A phenylalanine in a loop marks this site on the target, a polymerase beta nucleotidyltransferase domain-containing protein from the Patescibacteria group. Around it lie a proline, two aspartates and the end of a helix. The binder was a nanobody, numbered here sequentially rather than by an antibody scheme. Every structure was a prediction, and every binding verdict was calculated from one, not measured.

Target sequence: MIKRKYLKEITKTICRIQPNKNAQFFIYGSSLIKKRFGDVDLGIMGDVKKVDIIKLKEEFTNSTLPYFVDVVNFNTASKAFKENVFNKKIVWIKP

Starting nanobody: DVQLQASGGGSVQAGGSLRLSCVASQNITSFNKMGWYRQVPGSQRERVALITSRDTTYAGSVEGRFTISRDNAKNSIYLQMNNLKPEDSAVYYCRAGPGGGYWGQGTQVTVSS

Structure prediction before any mutation:
């Protein structure tokens, strides 16, 4: 499972890009379930700009986090993919 | 765009060693985070090693046997793989570049018992 200090760093990173107030962010995938996991999956939906997604990807890649953070735009994801993700554990991030 | 070319794979007996290389099409000095992944058919890619400006990180199954490194002058990242086991057989991919969105085409590693 992802450590709280890294969740805090991810939250601070999202805050730095100053997203629109109706943008929504959440962690999903194996980082919430498995004791040992690879990269972190970050979902984004709501009022999200493409430029903000690009900024987040750069911020996470340039960070010292011990994994990549894969940023996925749920506004353009398939219905089946969204249903699969939301039927499992997620953690909302409030920037 | 960044192009990454992975090489150095091949066939080797268990207990052997291989060195994988990944050459980038541009200067990697500004790349903070780079990694090696592997994939067995029918499975998702798994991260094997990660290098940042501060640290290296390894999957538990390879820790102590694999070493990731970088050479900025050669625009390259490496994976030294020692004491190879049959379960290390996979296609190995490097990952790097702005936003972390660039992948090499992969290099096959096959370890015989």
């Amino acid at each position: 499972m992802i450590k709280r200090k890294y969740l805090k760093e991810i939250t601070k990173t999202i805050c730095r890009i100053q997203p629109n107030k109706n943008a929504q962010f959440f962690i999903y995938g194996s980082s919430l379930i498995k004791k040992r996991f690879g990269d972190v999956d970050l979902g984004i939906m709501g009022d999200v700009k493409k430029v903000d997604i690009i900024k987040l990807k750069e911020e996470f890649t340039n960070s010292t986090l011990p994994y990549f953070v894969d940023v996925v735009n749920f506004n353009t994801a398939s219905k089946a993919f969204k249903e699969n993700v939301f039927n499992k554990k997620i953690v909302w991030i409030k920037p | 765009d960044v192009q990454l070319q992975a090489s150095g794979g091949g066939s080797v007996q268990a207990g052997g060693s291989l060195r994988l290389s990944c050459v980038a099409s541009q200067n990697i000095t500004s790349f903070n985070k780079m990694g090696w992944y592997r994939q067995v058919p029918g499975s998702q890619r798994e991260r094997v090693a990660l290098i940042t400006s501060r640290d290296t990180t390894y999957a538990g199954s390879v820790e102590g046997r694999f070493t990731i490194s970088r050479d900025n002058a050669k625009n390259s990242i490496y994976l030294q793989m020692n004491n190879l086991k049959p379960e290390d057989s996979a296609v190995y991919y490097c990952r790097a570049g702005p936003g972390g969105g660039y992948w090499g085409q992969g290099t096959q590693v096959t370890v015989s018992s």

In the starting model, the first lead, the nanobody's CDR1 residues Asn32 and Lys33 hydrogen-bonded to the target's backbone where the helix became a loop. CDR2's Leu50 rested on target Pro66, Tyr67 and Phe68. Framework residues Tyr37 and Arg47 engaged target Asp39, while CDR3's Arg95 paired with both Asp39 and Asp70. The backbone of binder Gly99 and Gly100 met the helix.

## Mutant 1: positions 33, 57 and 95

Lys33 to Asp, Thr57 to Asn and Arg95 to Ile were together predicted to diminish binding sharply. No reliable binding geometry emerged. CDR2's Thr57 had only grazed target Pro66, but Lys33 had donated hydrogen bonds to the backbone of target Phe60, Leu65 and Tyr67, and Arg95 had formed salt bridges. Losing either positive charge could have been costly.

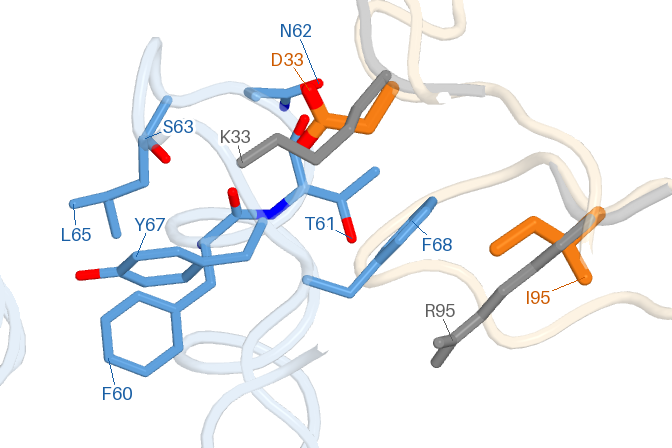
Lys33 to Asp and Arg95 to Ile, overlaid on the earlier pose near target Phe60, Leu65 and Phe68, with old side chains gray, new ones orange and target residues blue. Throughout, dashed lines are the polar contacts of just the one model drawn; the discussion ignores those that don't recur across predictions.

## Mutant 2: positions 32 and 50

Asn32 to Asp with Leu50 to Lys made a much poorer predicted binder. The complex could not be modelled with confidence. Aspartate lacks the amide group that asparagine offered the backbone of target Asn62 and Ser63, and lysine would bring charge to the greasy patch around target Phe68. Either might have been responsible.

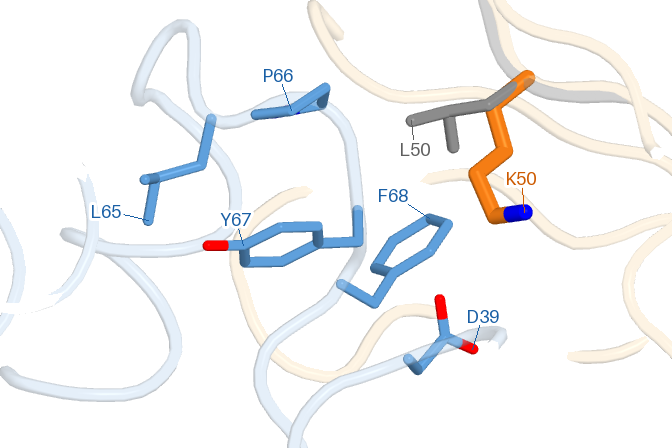
Leu50 to Lys, overlaid on the earlier pose beside target Pro66, Tyr67 and Phe68.

## Mutant 3: position 50

Leu50 to Gln, on its own, underperformed badly in silico. Leucine had lain against the rings of target Pro66, Tyr67 and Phe68, whereas the mutant had no dependable placement. Since glutamine is similar in size but polar, this patch probably needed a hydrophobic partner.

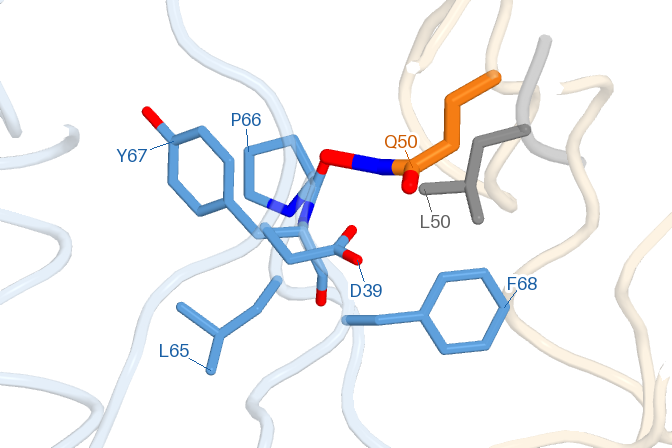
Leu50 to Gln beside target Pro66, Tyr67 and Phe68.

## Mutant 4: positions 35, 53 and 95

Combining Gly35 to Met, Ser53 to Tyr and Arg95 to Leu greatly diminished predicted binding. The docking became uncertain. Gly35 in CDR1 and Ser53 in CDR2 had skimmed target Phe68 and Thr64, respectively, so larger residues may have crowded the interface. Leucine also could not supply arginine's salt bridges.

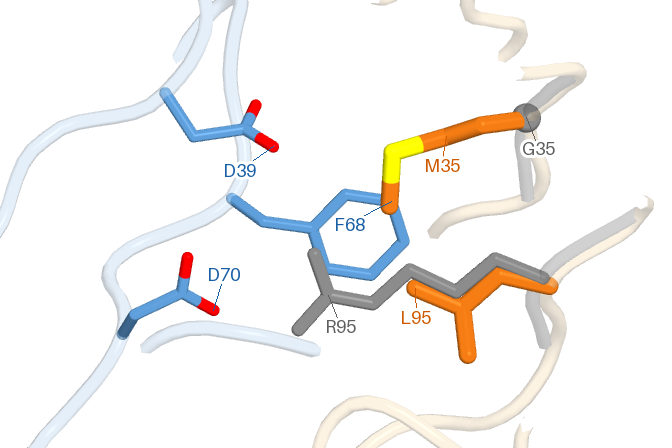
Arg95 to Leu and Gly35 to Met, overlaid on the earlier pose near target Asp39, Phe68 and Asp70.

## Mutant 5: position 98

Pro98 to Tyr, in CDR3, gave a far poorer predicted binder. Proline had only brushed target Glu58, so lost contacts hardly explained why no convincing complex formed. Its rigid ring may have shaped CDR3 for the backbone hydrogen bonds next door.

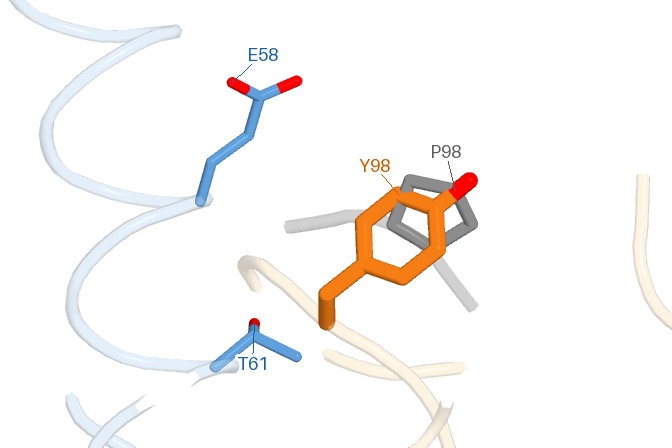
Pro98 to Tyr near target Glu58 and Thr61.

## Mutant 6: positions 30, 33 and 100

With Ser30 to Asp, Lys33 to Pro and Gly100 to Met, the nanobody underperformed severely in silico. Its position on the target was unresolved. CDR1's Ser30 had been marginal, but proline could not reproduce Lys33's hydrogen bonds, and methionine might have disturbed the backbone bond from Gly100 to target Thr61.

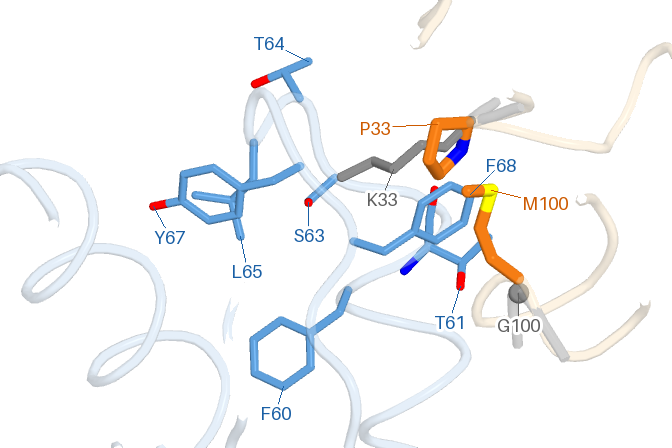
Lys33 to Pro and Gly100 to Met, overlaid on the earlier pose near target Thr61, Ser63 and Phe68.

## Mutant 7: position 32

Asn32 to Leu was predicted to diminish binding. The model offered no trustworthy arrangement. Leucine has roughly asparagine's shape but no polar group, suggesting that the hydrogen bonds to the backbone of target Asn62 and Ser63 mattered.

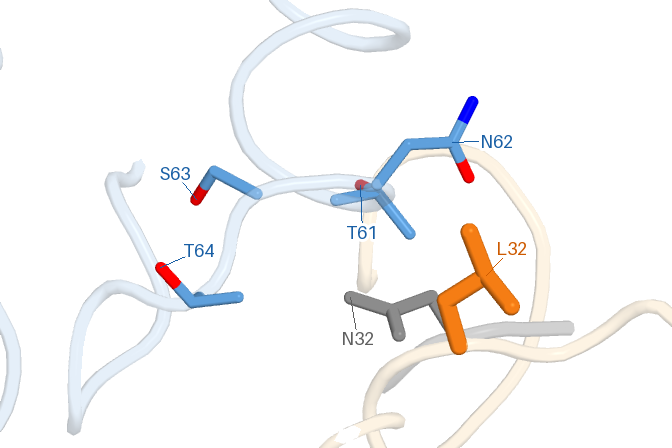
Asn32 to Leu near target Asn62 and Ser63.

## Mutant 8: positions 55 and 57

Asp55 to Lys and Thr57 to Ile, both in CDR2, were predicted to boost binding, and the mutant became the current lead. Isoleucine packed against target Phe37 and Pro66, where threonine had just grazed the proline. Lysine lightly touched target Tyr6 and Pro66, whereas aspartate had made no stable contact. Binder Arg47 also moved its backbone hydrogen bond from target Gly38 to Pro66. Added hydrophobic packing was a plausible cause, although the replacements were not tested separately.

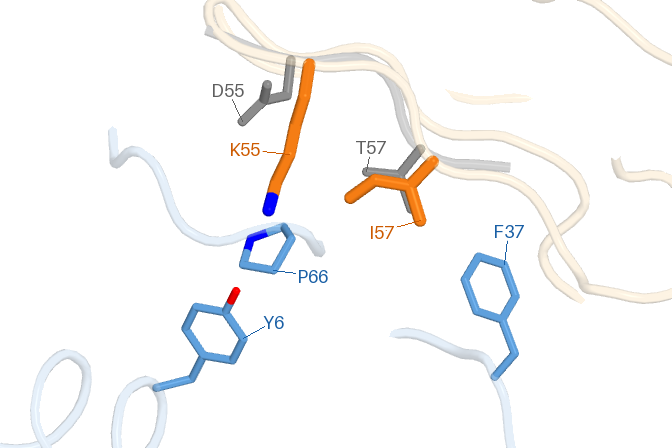
Thr57 to Ile and Asp55 to Lys near target Tyr6, Phe37 and Pro66.

## Mutant 9: position 52

Thr52 to Ala, in CDR2, outperformed the current lead in silico and was carried forward. Threonine had brushed target Leu65, and alanine brushed both Leu65 and Pro66. Next door, binder Ser53 gained a hydrogen bond to the backbone of target Ser63 and took over packing on Thr64 from binder Arg54. The smaller side chain perhaps let CDR2 settle more snugly.

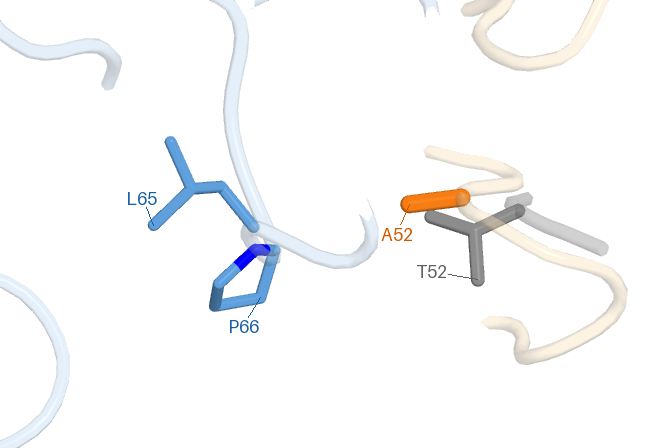
Thr52 to Ala beside target Leu65 and Pro66.

## Mutant 10: position 101

Gly101 to Asn, in CDR3, strongly diminished predicted binding. Glycine had sat lightly against target Thr61 and Phe68, and the mutant could not be placed reliably. There may have been no room for a side chain, or the loop may have needed glycine's flexibility.

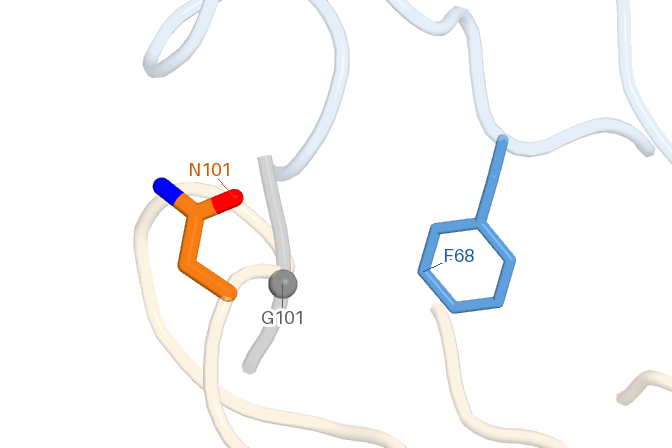
Gly101 to Asn near target Phe68.

## Mutant 11: positions 32 and 53

Asn32 to Gly plus Ser53 to Lys produced a much poorer predicted binder. No credible complex was found. In the current lead, both residues hydrogen-bonded to the backbone of target Ser63. Glycine removed the amide, and lysine was possibly too long for serine's niche.

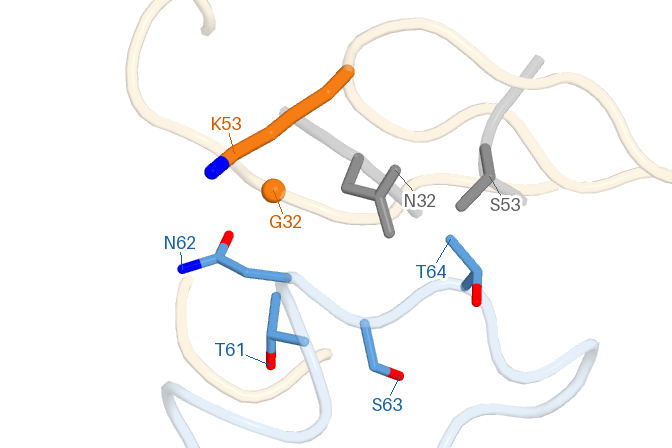
Asn32 to Gly and Ser53 to Lys near target Asn62, Ser63 and Thr64.

## Mutant 12: positions 33 and 95

Lys33 to His and Arg95 to Met underperformed by a wide margin in silico. The binding mode was left uncertain. Histidine is shorter than lysine and mostly neutral, so it probably could not serve the backbone oxygens of target Phe60, Thr61, Ser63 and Leu65. Methionine offered the target's aspartates no charge. The two effects could not be separated.

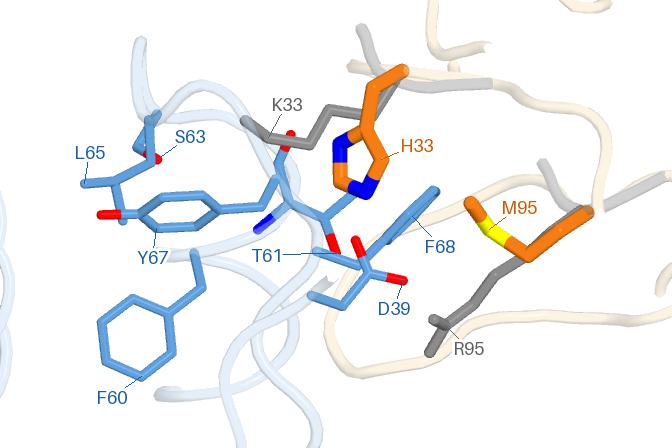
Lys33 to His and Arg95 to Met, overlaid on the earlier pose near target Asp39, Ser63 and Phe68.

## Mutant 13: positions 28, 34 and 57

Ile28 to Thr, Met34 to Ile and Ile57 to Tyr yielded a better predicted binder, which became the current lead. In CDR1, position 28 still lacked a stable contact and position 34 still only skimmed target Phe68. Tyrosine kept the packing on target Pro66 but not Phe37, and binder Lys33 lost its bond to the backbone of target Thr61. Aromatic rings often stack well on proline, but the contacts did not explain the gain.

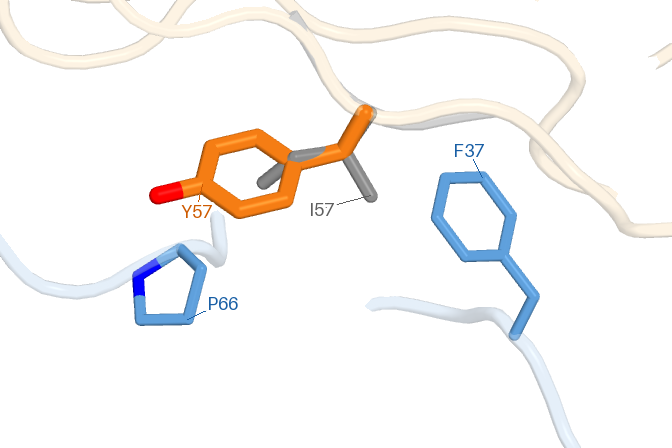
Ile57 to Tyr near target Phe37 and Pro66.

## Mutant 14: positions 34 and 96

Predicted binding diminished with Ile34 to Trp and Ala96 to Met. Both positions, in CDR1 and CDR3, merely grazed target Phe68 before and after. Binder Asn32 switched a backbone partner, and Ser53 lost its hold on target Ser63 and Thr64. The extra bulk may have nudged the loops without adding useful packing.

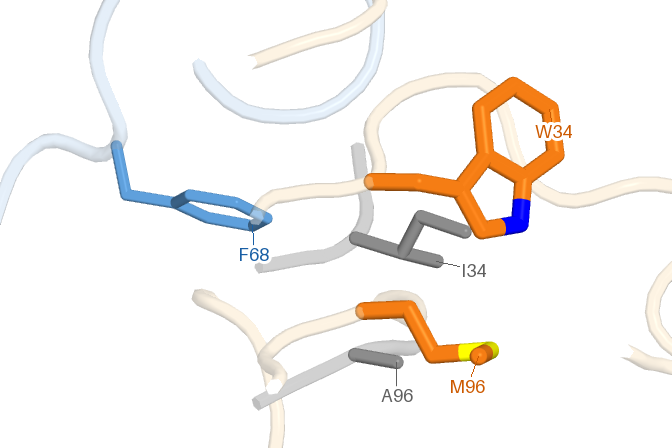
Ile34 to Trp and Ala96 to Met near target Phe68.

## Mutant 15: positions 52, 58 and 59

Ala52 to Thr, Tyr58 to Asn and Ala59 to Tyr, all in CDR2, underperformed heavily in silico. The restored threonine packed on target Thr64, position 58 remained without a steady partner, and the new tyrosine hydrogen-bonded to the backbone of target Pro66. However, binder Asn32 lost its bonds to the backbone of target Thr61 and Ser63, which may have outweighed the additions.

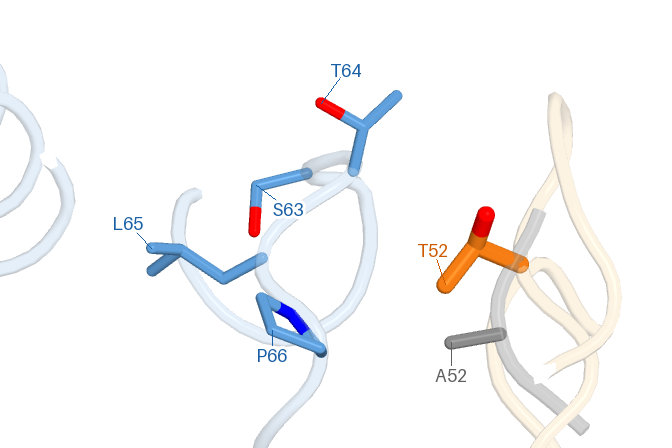
Ala52 to Thr near target Thr64, Leu65 and Pro66.

## Mutant 16: positions 58, 95 and 98

A far poorer predicted binder came from Tyr58 to Trp, Arg95 to Phe and Pro98 to Ile. It had no well-defined placement. Tyr58 had made no lasting contact, so the likelier causes were the loss of Arg95's salt bridges to target Asp39 and Asp70, or of proline's constraint on CDR3.

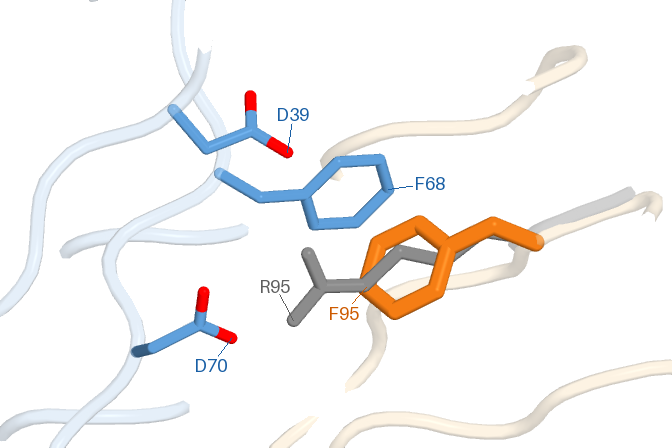
Arg95 to Phe, overlaid on the earlier pose near target Asp39, Phe68 and Asp70.

## Mutant 17: positions 32, 98 and 99

Asn32 to Ser, Pro98 to Asn and Gly99 to Ser were predicted to diminish binding steeply. The nanobody shifted on the target. Ser32 and Asn98 packed on target Thr61, while Ser99 reached target Lys57 and Val69 in place of glycine's bond to Glu58. These contacts apparently did not compensate for losses, including the hydrogen bonds from binder Tyr37 to target Asp39 and from binder Lys33 to the backbone of target Leu65.

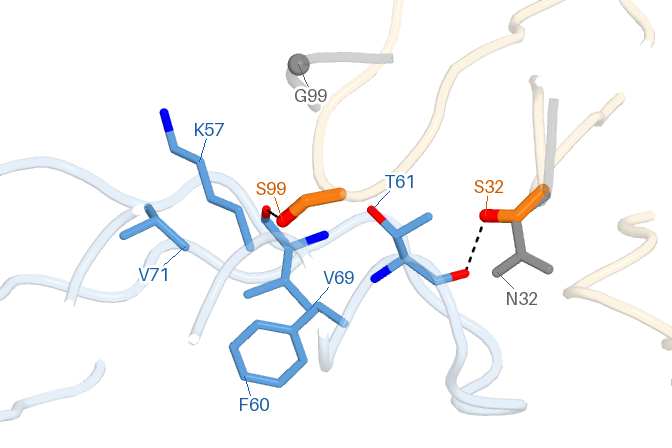
Gly99 to Ser and Asn32 to Ser near target Lys57, Thr61 and Val69, with the old binder overlaid on the new pose.

## Mutant 18: positions 50 and 99

Leu50 to Gln with Gly99 to Gln underperformed drastically in silico. Leucine had covered target Pro66 and Phe68, and glycine's backbone had bonded to target Glu58, but the mutant could not be docked with confidence. Glutamine at 50 had already been damaging alone, so little could be inferred about position 99.

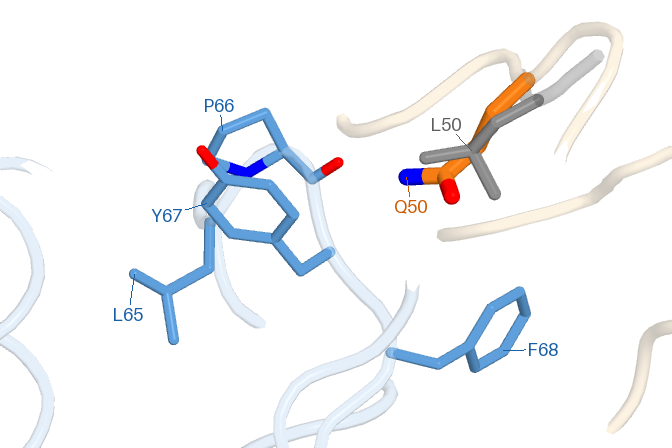
Leu50 to Gln beside target Pro66 and Phe68.

## Mutant 19: position 32

Asn32 to Gly alone was a much poorer predicted binder. Asparagine had hydrogen-bonded to the backbone of target Thr61 and Ser63 and packed on Asn62, whereas glycine only skimmed Thr61 and Asn62. Binder Ser53 also let go of target Ser63 and Thr64, suggesting that the amide helped seat both CDR1 and CDR2.

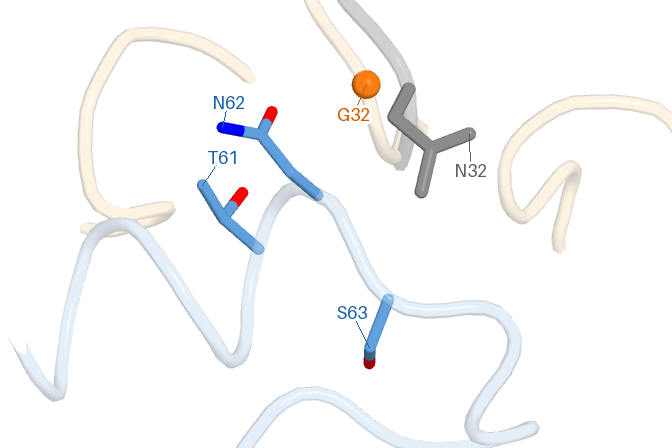
Asn32 to Gly near target Thr61, Asn62 and Ser63.

## What this target wanted

Mutant 13 was the best design, a far better predicted binder than the start, with a confidently modelled interface. It carried Ile28 to Thr, Met34 to Ile, Thr52 to Ala, Asp55 to Lys and Thr57 to Tyr.

Final nanobody: DVQLQASGGGSVQAGGSLRLSCVASQNTTSFNKIGWYRQVPGSQRERVALIASRKTYYAGSVEGRFTISRDNAKNSIYLQMNNLKPEDSAVYYCRAGPGGGYWGQGTQVTVSS

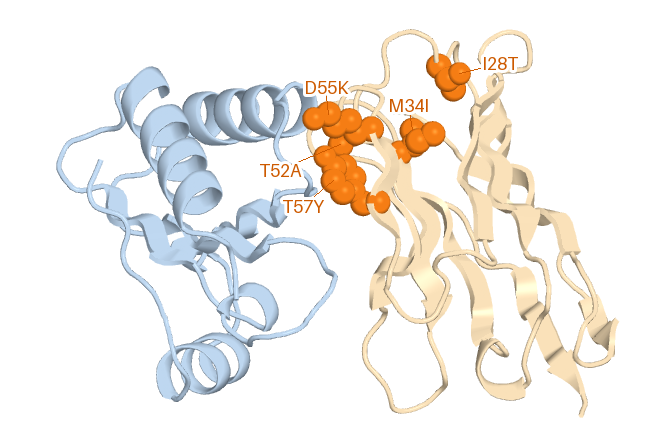
The final complex, with the target pale blue, the binder pale orange and side chains differing from the start as orange spheres.

The predictions favored hydrogen-bond donors facing the exposed backbone at the end of the target's helix, supplied by binder Asn32, Lys33 and Ser53. They favored Arg95 opposite target Asp39 and Asp70, supported by the unvaried Tyr37 and Arg47, although Lys33 and Arg95 were never replaced singly. The target's Pro66 and Phe68 patch suited leucine at binder position 50, a small alanine at 52 and, less certainly, isoleucine or tyrosine at 57. In CDR3, the predictions favored keeping Pro98 and the glycines that followed it.

They disfavored polar residues at 50, losing the amide at 32, combinations that removed the positive charge at 33 or 95, and extra bulk where the nanobody already skimmed the target's Phe68 or its helix.